The starting design is a nanobody modelled against a cytoplasmic protein from Paraburkholderia lacunae. Every structure and binding effect here is a prediction from computed interfaces, not a measurement.

Target: MIEDRDLALEVSNRMLKINASIDDSIIFVQQHCSVEEIERFKMAMGEVMYKVFEEALIPIYKKHPDLVPKGQRVSGIND

Starting nanobody: QVQLVESGGGSAQPGGSLRLSCAVSGSIDNLVMLGWFRQAPGKQRELVARIFSGSGEINYADSVKGRFTISRDNGWNTVYLQSNSLKPEDSAVYYCNVAQLSDKGYLFDLYWGQGTQVTVSS

In silico complex, binder last:
């Protein structure tokens, strides 16, 4: 767990950028690929994005609840 | 919108069994993770079991491995938790949880049921 808030903020931002980049790839697949390819890729990458959220972001948010992005509700942390 | 309704909670003796159910309804496309969490009084909500809809990967908390089994129906309309060999420390409110990929793509919409109480006598 990252104790320093400024370092935790930087790490959380880096993790969010990783998920945003994965989402950009999903969007690209949605624009160019078959329905079956879209479904498979989106669900597979959704699982990867969720694991980043759960394994990296949730622990940071539990230590530093004020870092949860505006509008995001994480039960037991910023609700 | 996704709606979750838990059922199957109640009282049990040590060594007993309960089968929890979670009815999943509403806009159920793009569900990525379905799981069971629990919260005992004065404690943080903790993962019990989860299943990933894409890969089918299942994970259990160490405290329940070999005793609890998560499963689901073919349509992902119902997720189950078969809770065997119950212990007093399993007493908690059990919540169904679903993560849906949000419109923003890098965030998740998390849905929680209202919970079902499990009480194992000490």
């Amino acid at each position: 767990m990252i104790e320093d808030r400024d370092l935790a903020l930087e790490v959380s931002n880096r993790m969010l950028k990783i998920n945003a980049s994965i989402d950009d790839s999903i969007i690209f697949v949605q624009q160019h690929c078959s329905v079956e390819e879209i479904e498979r890729f989106k669900m597979a990458m959704g699982e990867v994005m969720y694991k980043v959220f759960e394994e990296a972001l949730i622990p940071i948010y539990k230590k530093h609840p004020d870092l949860v992005p505006k509008g995001q509700r994480v039960s037991g942390i910023n609700d | 919108q996704v709606q979750l309704v838990e059922s199957g909670g109640g009282s049990a003796q040590p060594g007993g069994s309960l089968r929890l159910s979670c009815a999943v309804s509403g806009s159920i496309d793009n569900l990525v993770m379905l799981g069971w969490f629990r919260q005992a009084p004065g404690k943080q909500r903790e993962l019990v079991a989860r299943i990933f809809s894409g890969s089918g990967e299942i994970n259990y908390a160490d405290s329940v491995k070999g005793r609890f089994t998560i499963s689901r129906d073919n349509g992902w309309n119902t997720v189950y938790l078969q809770s065997n060999s119950l212990k007093p420390e399993d007493s908690a409110v059990y919540y169904c949880n679903v993560a849906q990929l949000s419109d923003k793509g890098y965030l998740f919409d998390l849905y929680w049921g209202q919970g079902t109480q499990v009480t194992v006598s000490s």

Residues are numbered sequentially along each chain, not by an antibody scheme.

The nanobody sits mainly on the target's helical stretch from Lys42 to Glu54. In CDR1, Asn30 hydrogen-bonds to target Lys42, while Val32 and Met33 cover target Gly46, Glu47 and Tyr50. In CDR2, Phe52 lies across the same helix, Ser55 hydrogen-bonds to target Glu47, and Arg50 and Glu57 form salt bridges with target Glu54 and Lys51. In CDR3, Ala99, Leu101, Phe108 and Leu110 gather around target Met49, Tyr50 and Phe53, and Tyr106 reaches target Asn19 and Ala20.

Each step mutates the template, meaning the best design so far, and is compared with it.

## Step 1: Val32, Arg50 and Gly105

Is there any binding benefit from V32K+R50Y+G105P? None; it is a predicted liability. The template's Val32 rests against target Gly46 and Glu47, its Arg50 pairs with target Glu54, and its Gly105 grazes target Asp23 and Met49. Tyrosine cannot keep that salt bridge, but the variant has no reliable docked arrangement, and no single mutation can be blamed.

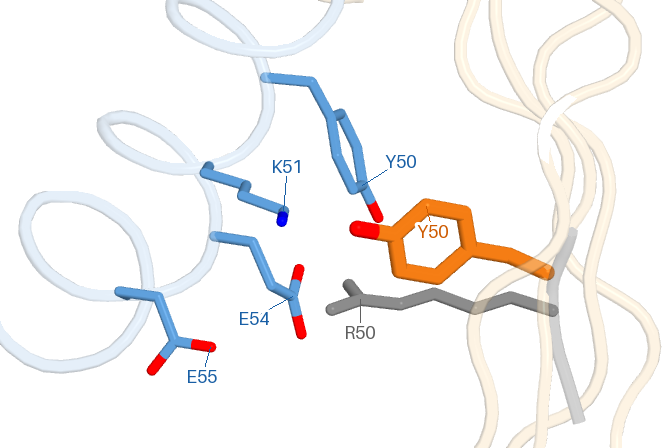
R50Y near target Tyr50, Lys51 and Glu54, with the old side chain gray, the new one orange and target residues blue. Throughout, dashed lines are the polar contacts of just the one model drawn; some don't hold up in repeat predictions, and the text doesn't count them.

## Step 2: Phe52

Does F52Y cost anything in binding? No, predicted binding holds. Both rings lie against target Glu47, Tyr50 and Lys51, and the added hydroxyl finds no new partner. The template keeps Phe52.

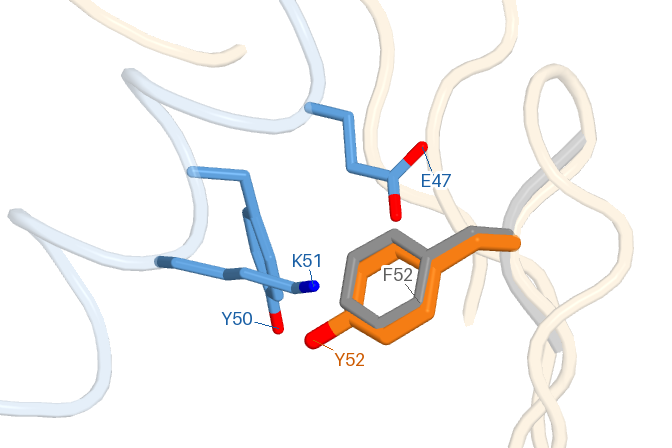
F52Y beside target Glu47, Tyr50 and Lys51.

## Step 3: Leu31, Phe52 and Phe108

Is L31F+F52I+F108N a tighter or a looser binder? Much looser, by prediction. The template's Leu31 only brushes target Met43, but both phenylalanines lie along the helix, Phe108 against target Met49, Tyr50 and Phe53. Small, polar asparagine seems a poor substitute there, though the mutations are not separated and the variant's placement is uncertain.

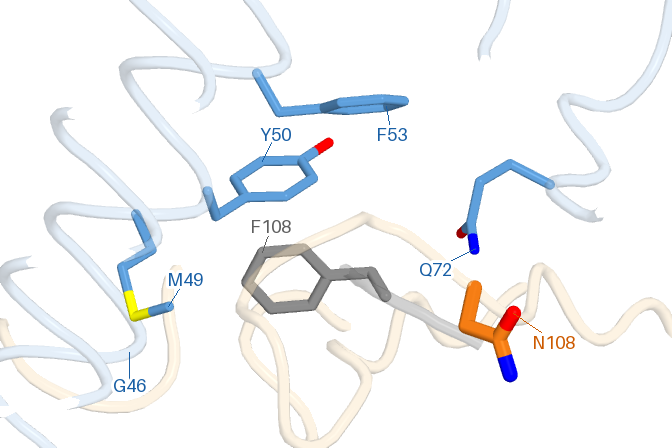
F108N among target Met49, Tyr50, Phe53 and Gln72.

## Step 4: Leu31

Does L31P reduce the hold on the target? No, the computed hold is about the same. Proline gives up leucine's faint touch on target Met43, and neighboring Asn30 loses its hydrogen bond to target Lys42. Neither seems to matter much here, and the template is unchanged.

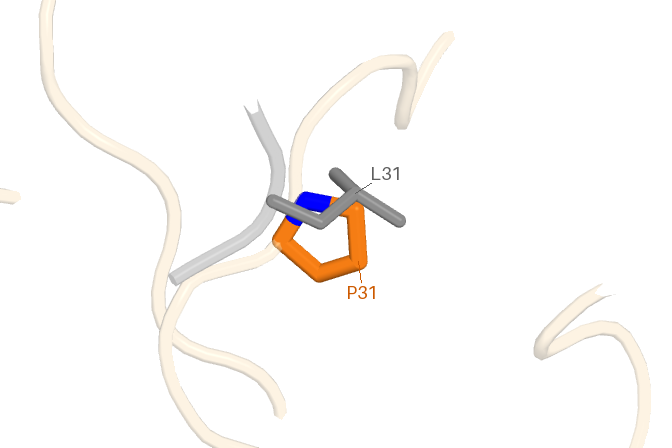
L31P, with no target residue close enough to draw.

## Step 5: Phe52

What happens to affinity with F52G? Predicted affinity holds steady, and the template stays. Glycine abandons the ring's contacts, leaving only a trace with target Glu47. Target Lys51 also loses its salt bridge to binder Glu57 and ends up near the like-charged binder Arg50. The contacts do not explain this tolerance, but with F52Y it suggests that the ring is dispensable.

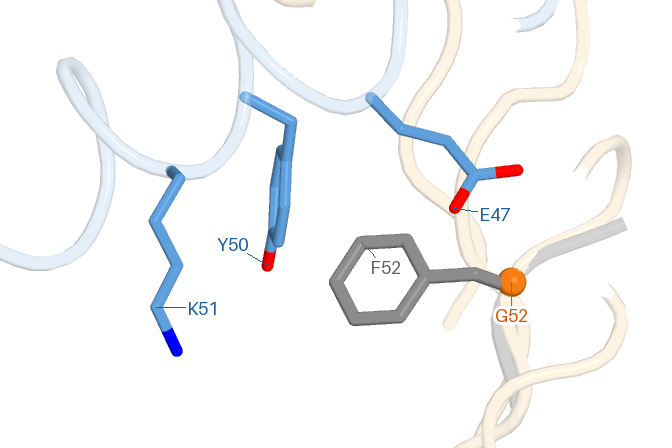
F52G beside target Glu47, Tyr50 and Lys51.

## Step 6: Val32

Does V32N bring any benefit? No, it is predicted to weaken binding. Valine fits against target Gly46 and Glu47, where glycine's lack of a side chain lets a nonpolar group approach the helix closely. Polar asparagine probably suits that spot less well, although the variant cannot be placed with confidence.

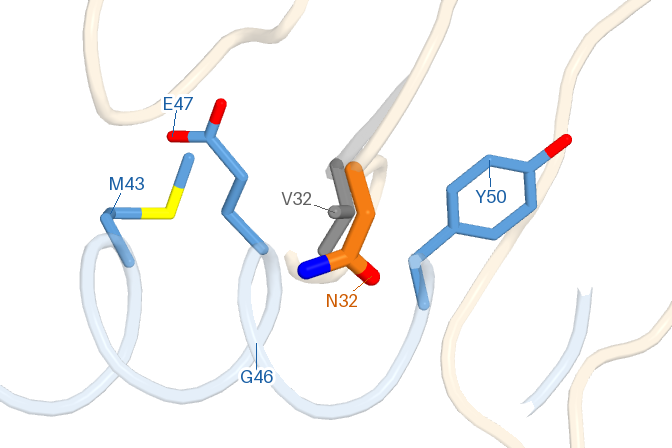
V32N near target Gly46, Glu47 and Tyr50.

## Step 7: Leu101

Does L101Q cost any binding? No, it brings a large predicted gain and becomes the template. In CDR3, leucine leans on target Met49, whereas glutamine only skims Met49 and Gly46. Binder Tyr106 now meets target Asp23, and binder Asp109 settles against target Arg73, hydrogen-bonding to its backbone. CDR1 loses Asn30's bond to target Lys42 and Val32's contact with target Gly46. The gain may reflect a better seating of CDR3 more than glutamine's own contacts.

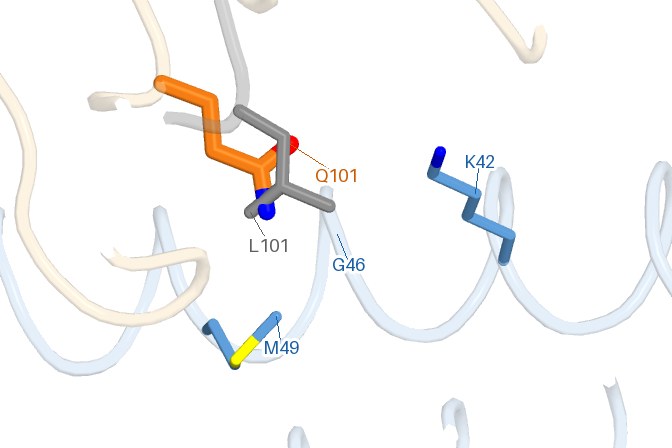
L101Q near target Lys42, Gly46 and Met49.

## Step 8: Ala99

Does A99I make a tighter or a looser binder? Tighter in the prediction, so it joins L101Q in the template. Both side chains touch target Tyr50, but isoleucine offers the ring more nonpolar surface, a plausible source of the gain. Binder Asp29 also forms a salt bridge with target Lys42, and binder Asn30 rests on that lysine and bonds to its backbone. In exchange, binder Met33 leaves target Tyr50, and binder Val32 and Gly54 let go of target Glu47.

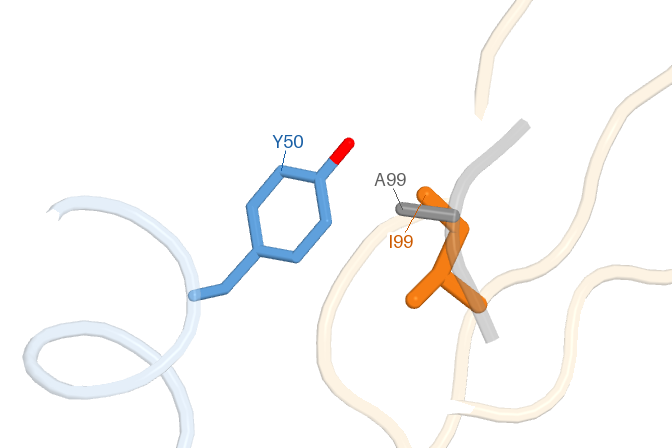
A99I beside target Tyr50.

## Step 9: Leu110

Does L110E loosen the hold? No, the modelled hold is essentially unaffected. By now Leu110 only grazes the target loop at Gln72, Arg73 and Ser75. Glutamate lies against target Ser75 and hydrogen-bonds to its backbone, and binder Trp112 joins it there. These peripheral contacts may be too exposed to add much, and the template stays.

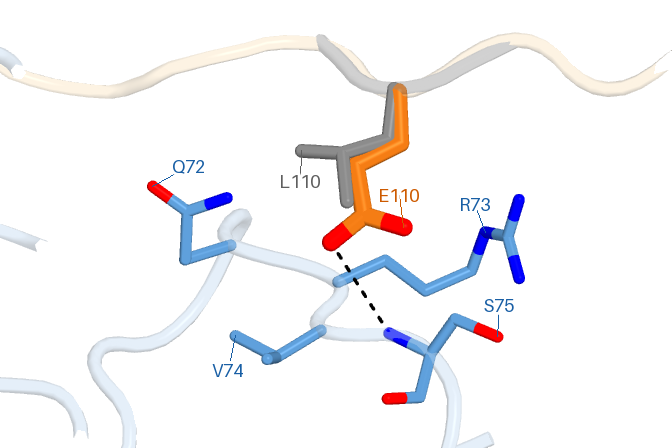
L110E by target Gln72, Arg73 and Ser75.

## Step 10: Arg50

What does R50S do to affinity? Predicted affinity falls sharply. Serine is too short and lacks the charge to replace arginine's salt bridge with target Glu54. Binder Asp29 and Asn30 also release target Lys42. New contacts from binder Met33, Ile99 and Asp109 do not compensate, which suggests that the salt bridge is an anchor.

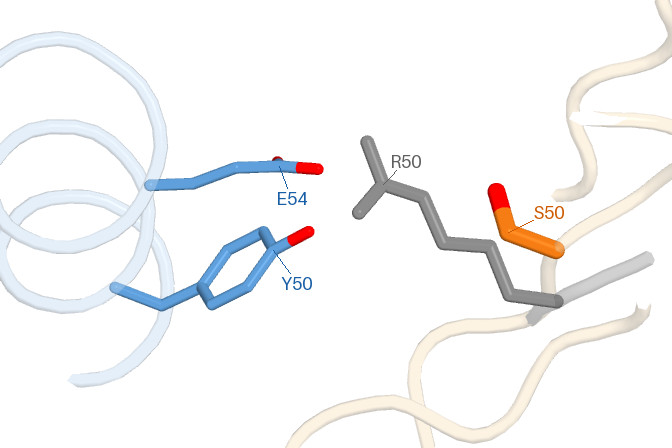
R50S near target Tyr50 and Glu54.

## Step 11: Ser55, Gly105 and Phe108

Is anything gained from S55H+G105R+F108M? No, the predicted loss is large. His55 trades serine's hydrogen bonds to target Glu47 for contact with target Met43. Arg105 forms a salt bridge with target Asp23 but approaches the like-charged target Lys42. Met108 keeps target Met49 and Phe53 but loses Tyr50. The whole nanobody shifts and CDR1 releases target Lys42, so the loss cannot be pinned on one mutation.

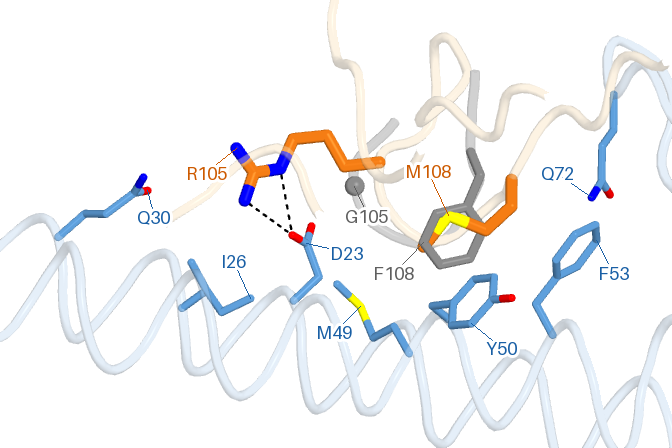
F108M and G105R near target Asp23, Met49, Tyr50 and Phe53.

## Step 12: Asp29, Met33 and Leu110

Is there a binding cost to D29S+M33L+L110E? No, predicted binding improves, and all three enter the template. Ser29 replaces aspartate's salt bridge to target Lys42 with a hydrogen bond from its own backbone. Leu33 reaches target Tyr50, which methionine had left, and binder Gln101 settles against target Met49. Glu110 only brushes target Arg73 and Ser75. Since L110E alone made little difference, the CDR1 mutations probably contribute, though neither is isolated.

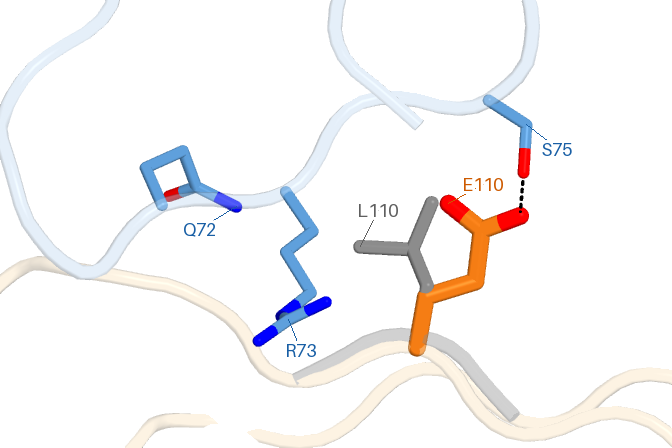
L110E by target Gln72, Arg73 and Ser75.

## Step 13: Phe108

Does F108K bind more tightly or more loosely? Far more loosely, as computed. Lysine's chain still lies along target Tyr50 and Phe53, and the backbone bond to target Gln72 survives, but contact with target Met49 goes. A flexible, charged side chain probably fills this nonpolar patch poorly. Binder Ser29 and Asn30 also lose their original grip on target Lys42, though Asn30 bonds to it another way.

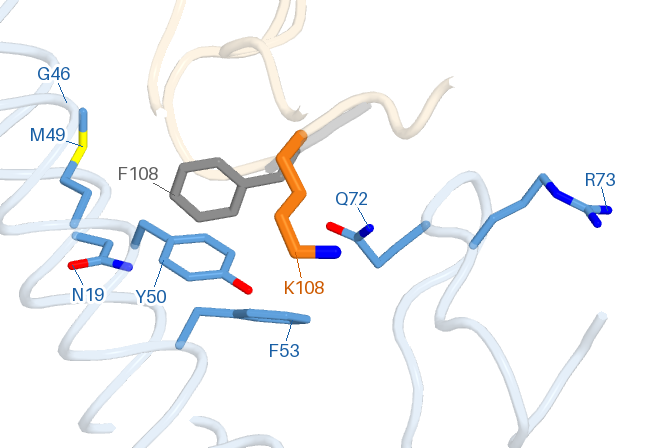
F108K among target Met49, Tyr50, Phe53 and Gln72.

## Step 14: Val32

Does V32S reduce the hold? Yes, the predicted hold is greatly reduced. In this template valine nestles against target Gly46 and Tyr50, while the smaller, polar serine makes no lasting contact. CDR1 slips off target Lys42, and new CDR3 contacts with target Phe53 and Arg73 do not make up for it.

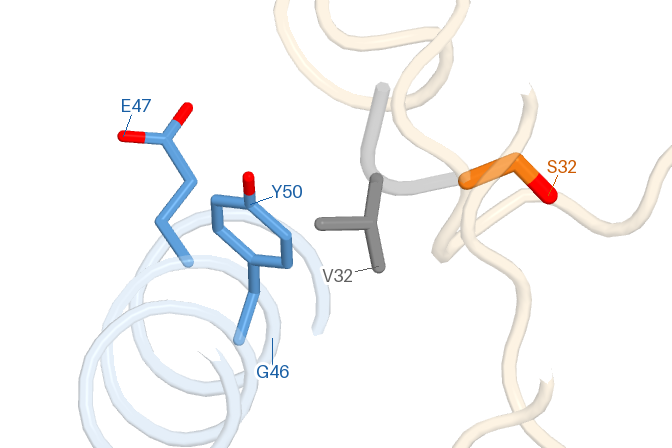
V32S near target Gly46, Glu47 and Tyr50.

## Step 15: Val32

How does affinity respond to V32E? It is predicted to drop steeply. Glutamate keeps valine's contacts with target Gly46 and Tyr50, and even touches target Glu47 and hydrogen-bonds to its backbone. However, it brings a negative charge close to that acidic residue, and CDR1's bonding to target Lys42 is rearranged. Together with asparagine and serine, this suggests that the site needs nonpolar character as well as contact.

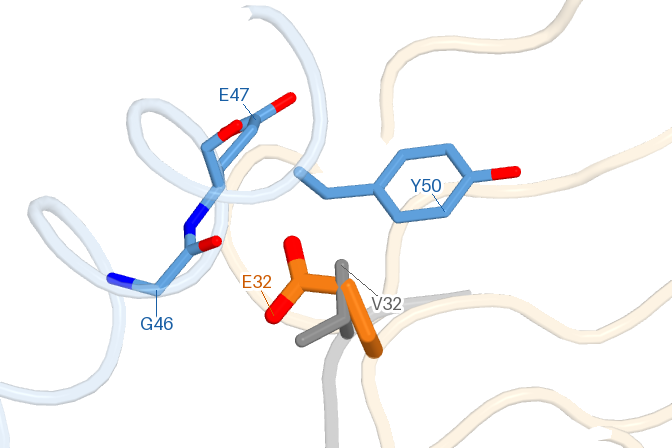
V32E near target Gly46, Glu47 and Tyr50.

## Step 16: Phe108

Does F108Y offer any benefit? None; it is a serious predicted liability. Tyrosine keeps the contacts with target Tyr50, Phe53 and Gln72, but trades packing against target Met49 for hydrogen bonds to the backbone of Met49 and Tyr50. Binder Ser29 and Asn30 lose bonds to target Lys42, and binder Val32 leaves target Gly46. As with lysine, a polar tip seems to unsettle the fit.

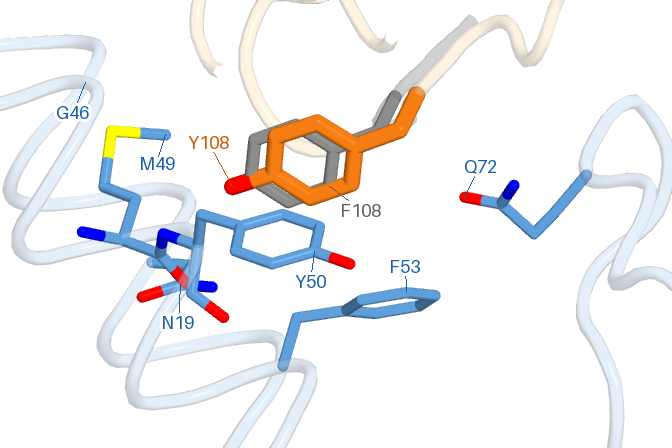
F108Y among target Met49, Tyr50, Phe53 and Gln72.

## Step 17: Ser55

Does S55L cost binding? Yes, some predicted binding is lost. Serine hydrogen-bonds to target Glu47 through both its backbone and its hydroxyl. Leucine keeps the backbone bond but sets a nonpolar side chain against the glutamate, probably a poor exchange for the hydroxyl.

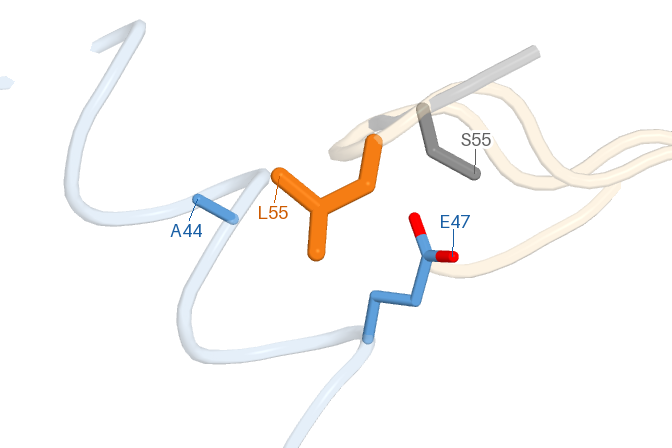
S55L near target Ala44 and Glu47.

## Step 18: Lys104

Is K104E tighter or looser? Neither; its predicted affinity roughly matches the template, which stays. Lysine has no stable partner on the target, and glutamate only grazes target Asp23. This CDR3 position seems too peripheral for a charge reversal to matter.

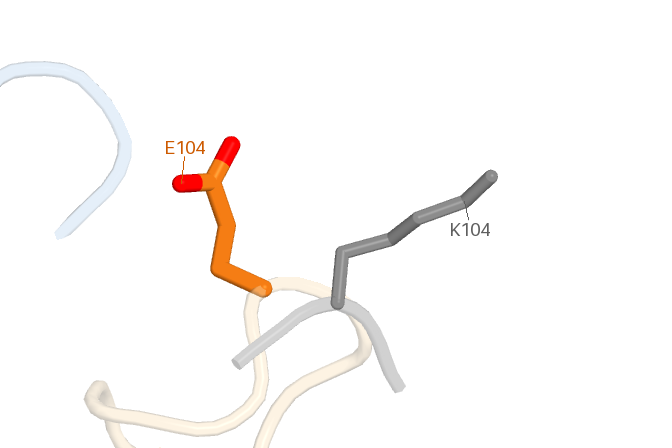
K104E, with no target residue close enough to draw.

## Step 19: Gly105

Does G105V weaken the hold? Yes, the modelled hold is much weaker. Glycine just skims target Asp23 and Met49, whereas valine presses against Asp23. Binder Leu107 gains contact with target Gly71, but CDR1 loses most of its grip on target Lys42. The loop may need glycine's small size or backbone freedom, which would also fit the losses in the combinations containing proline or arginine here.

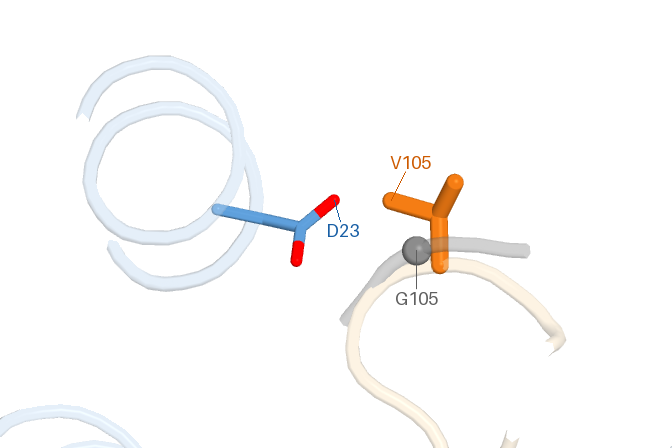
G105V beside target Asp23.

## What this target wants

The best design is the template from step 12, D29S+M33L+A99I+L101Q+L110E, predicted with a confident interface to bind far better than the start.

Final nanobody: QVQLVESGGGSAQPGGSLRLSCAVSGSISNLVLLGWFRQAPGKQRELVARIFSGSGEINYADSVKGRFTISRDNGWNTVYLQSNSLKPEDSAVYYCNVIQQSDKGYLFDEYWGQGTQVTVSS

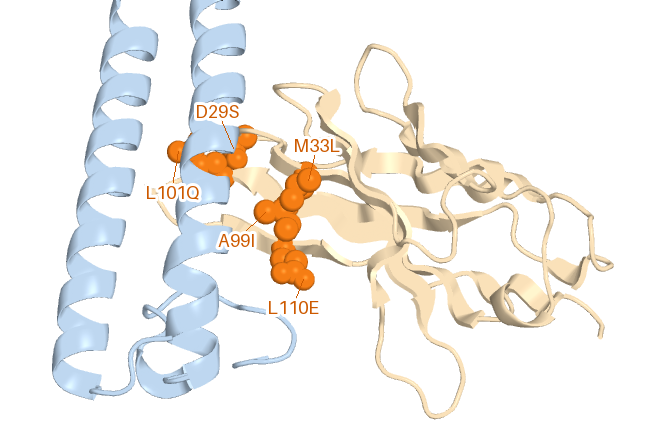
The final complex, with the target pale blue, the nanobody pale orange and the side chains that differ from the start as orange spheres.

The predictions favor a nonpolar core over target Gly46, Met49, Tyr50 and Phe53. On the binder, that means valine at 32, isoleucine at 99 and phenylalanine at 108, joined by leucine at 33 in the best design.

Around this core they favor polar partners: binder Arg50 for target Glu54, Ser55 for target Glu47, and Gln101, which in the final model hydrogen-bonds to target Asp23 while lying against Met49. Binder Ser29 and Asn30 hold target Lys42, a grip disturbed in many of the weaker variants. Binder positions 31, 52, 104 and 110 tolerate the single mutations tried.

The predictions argue against polar or charged side chains at binder positions 32 and 108, even ones that add hydrogen bonds. They also argue against removing Arg50's charge, replacing Ser55 with a nonpolar residue, or adding bulk at Gly105.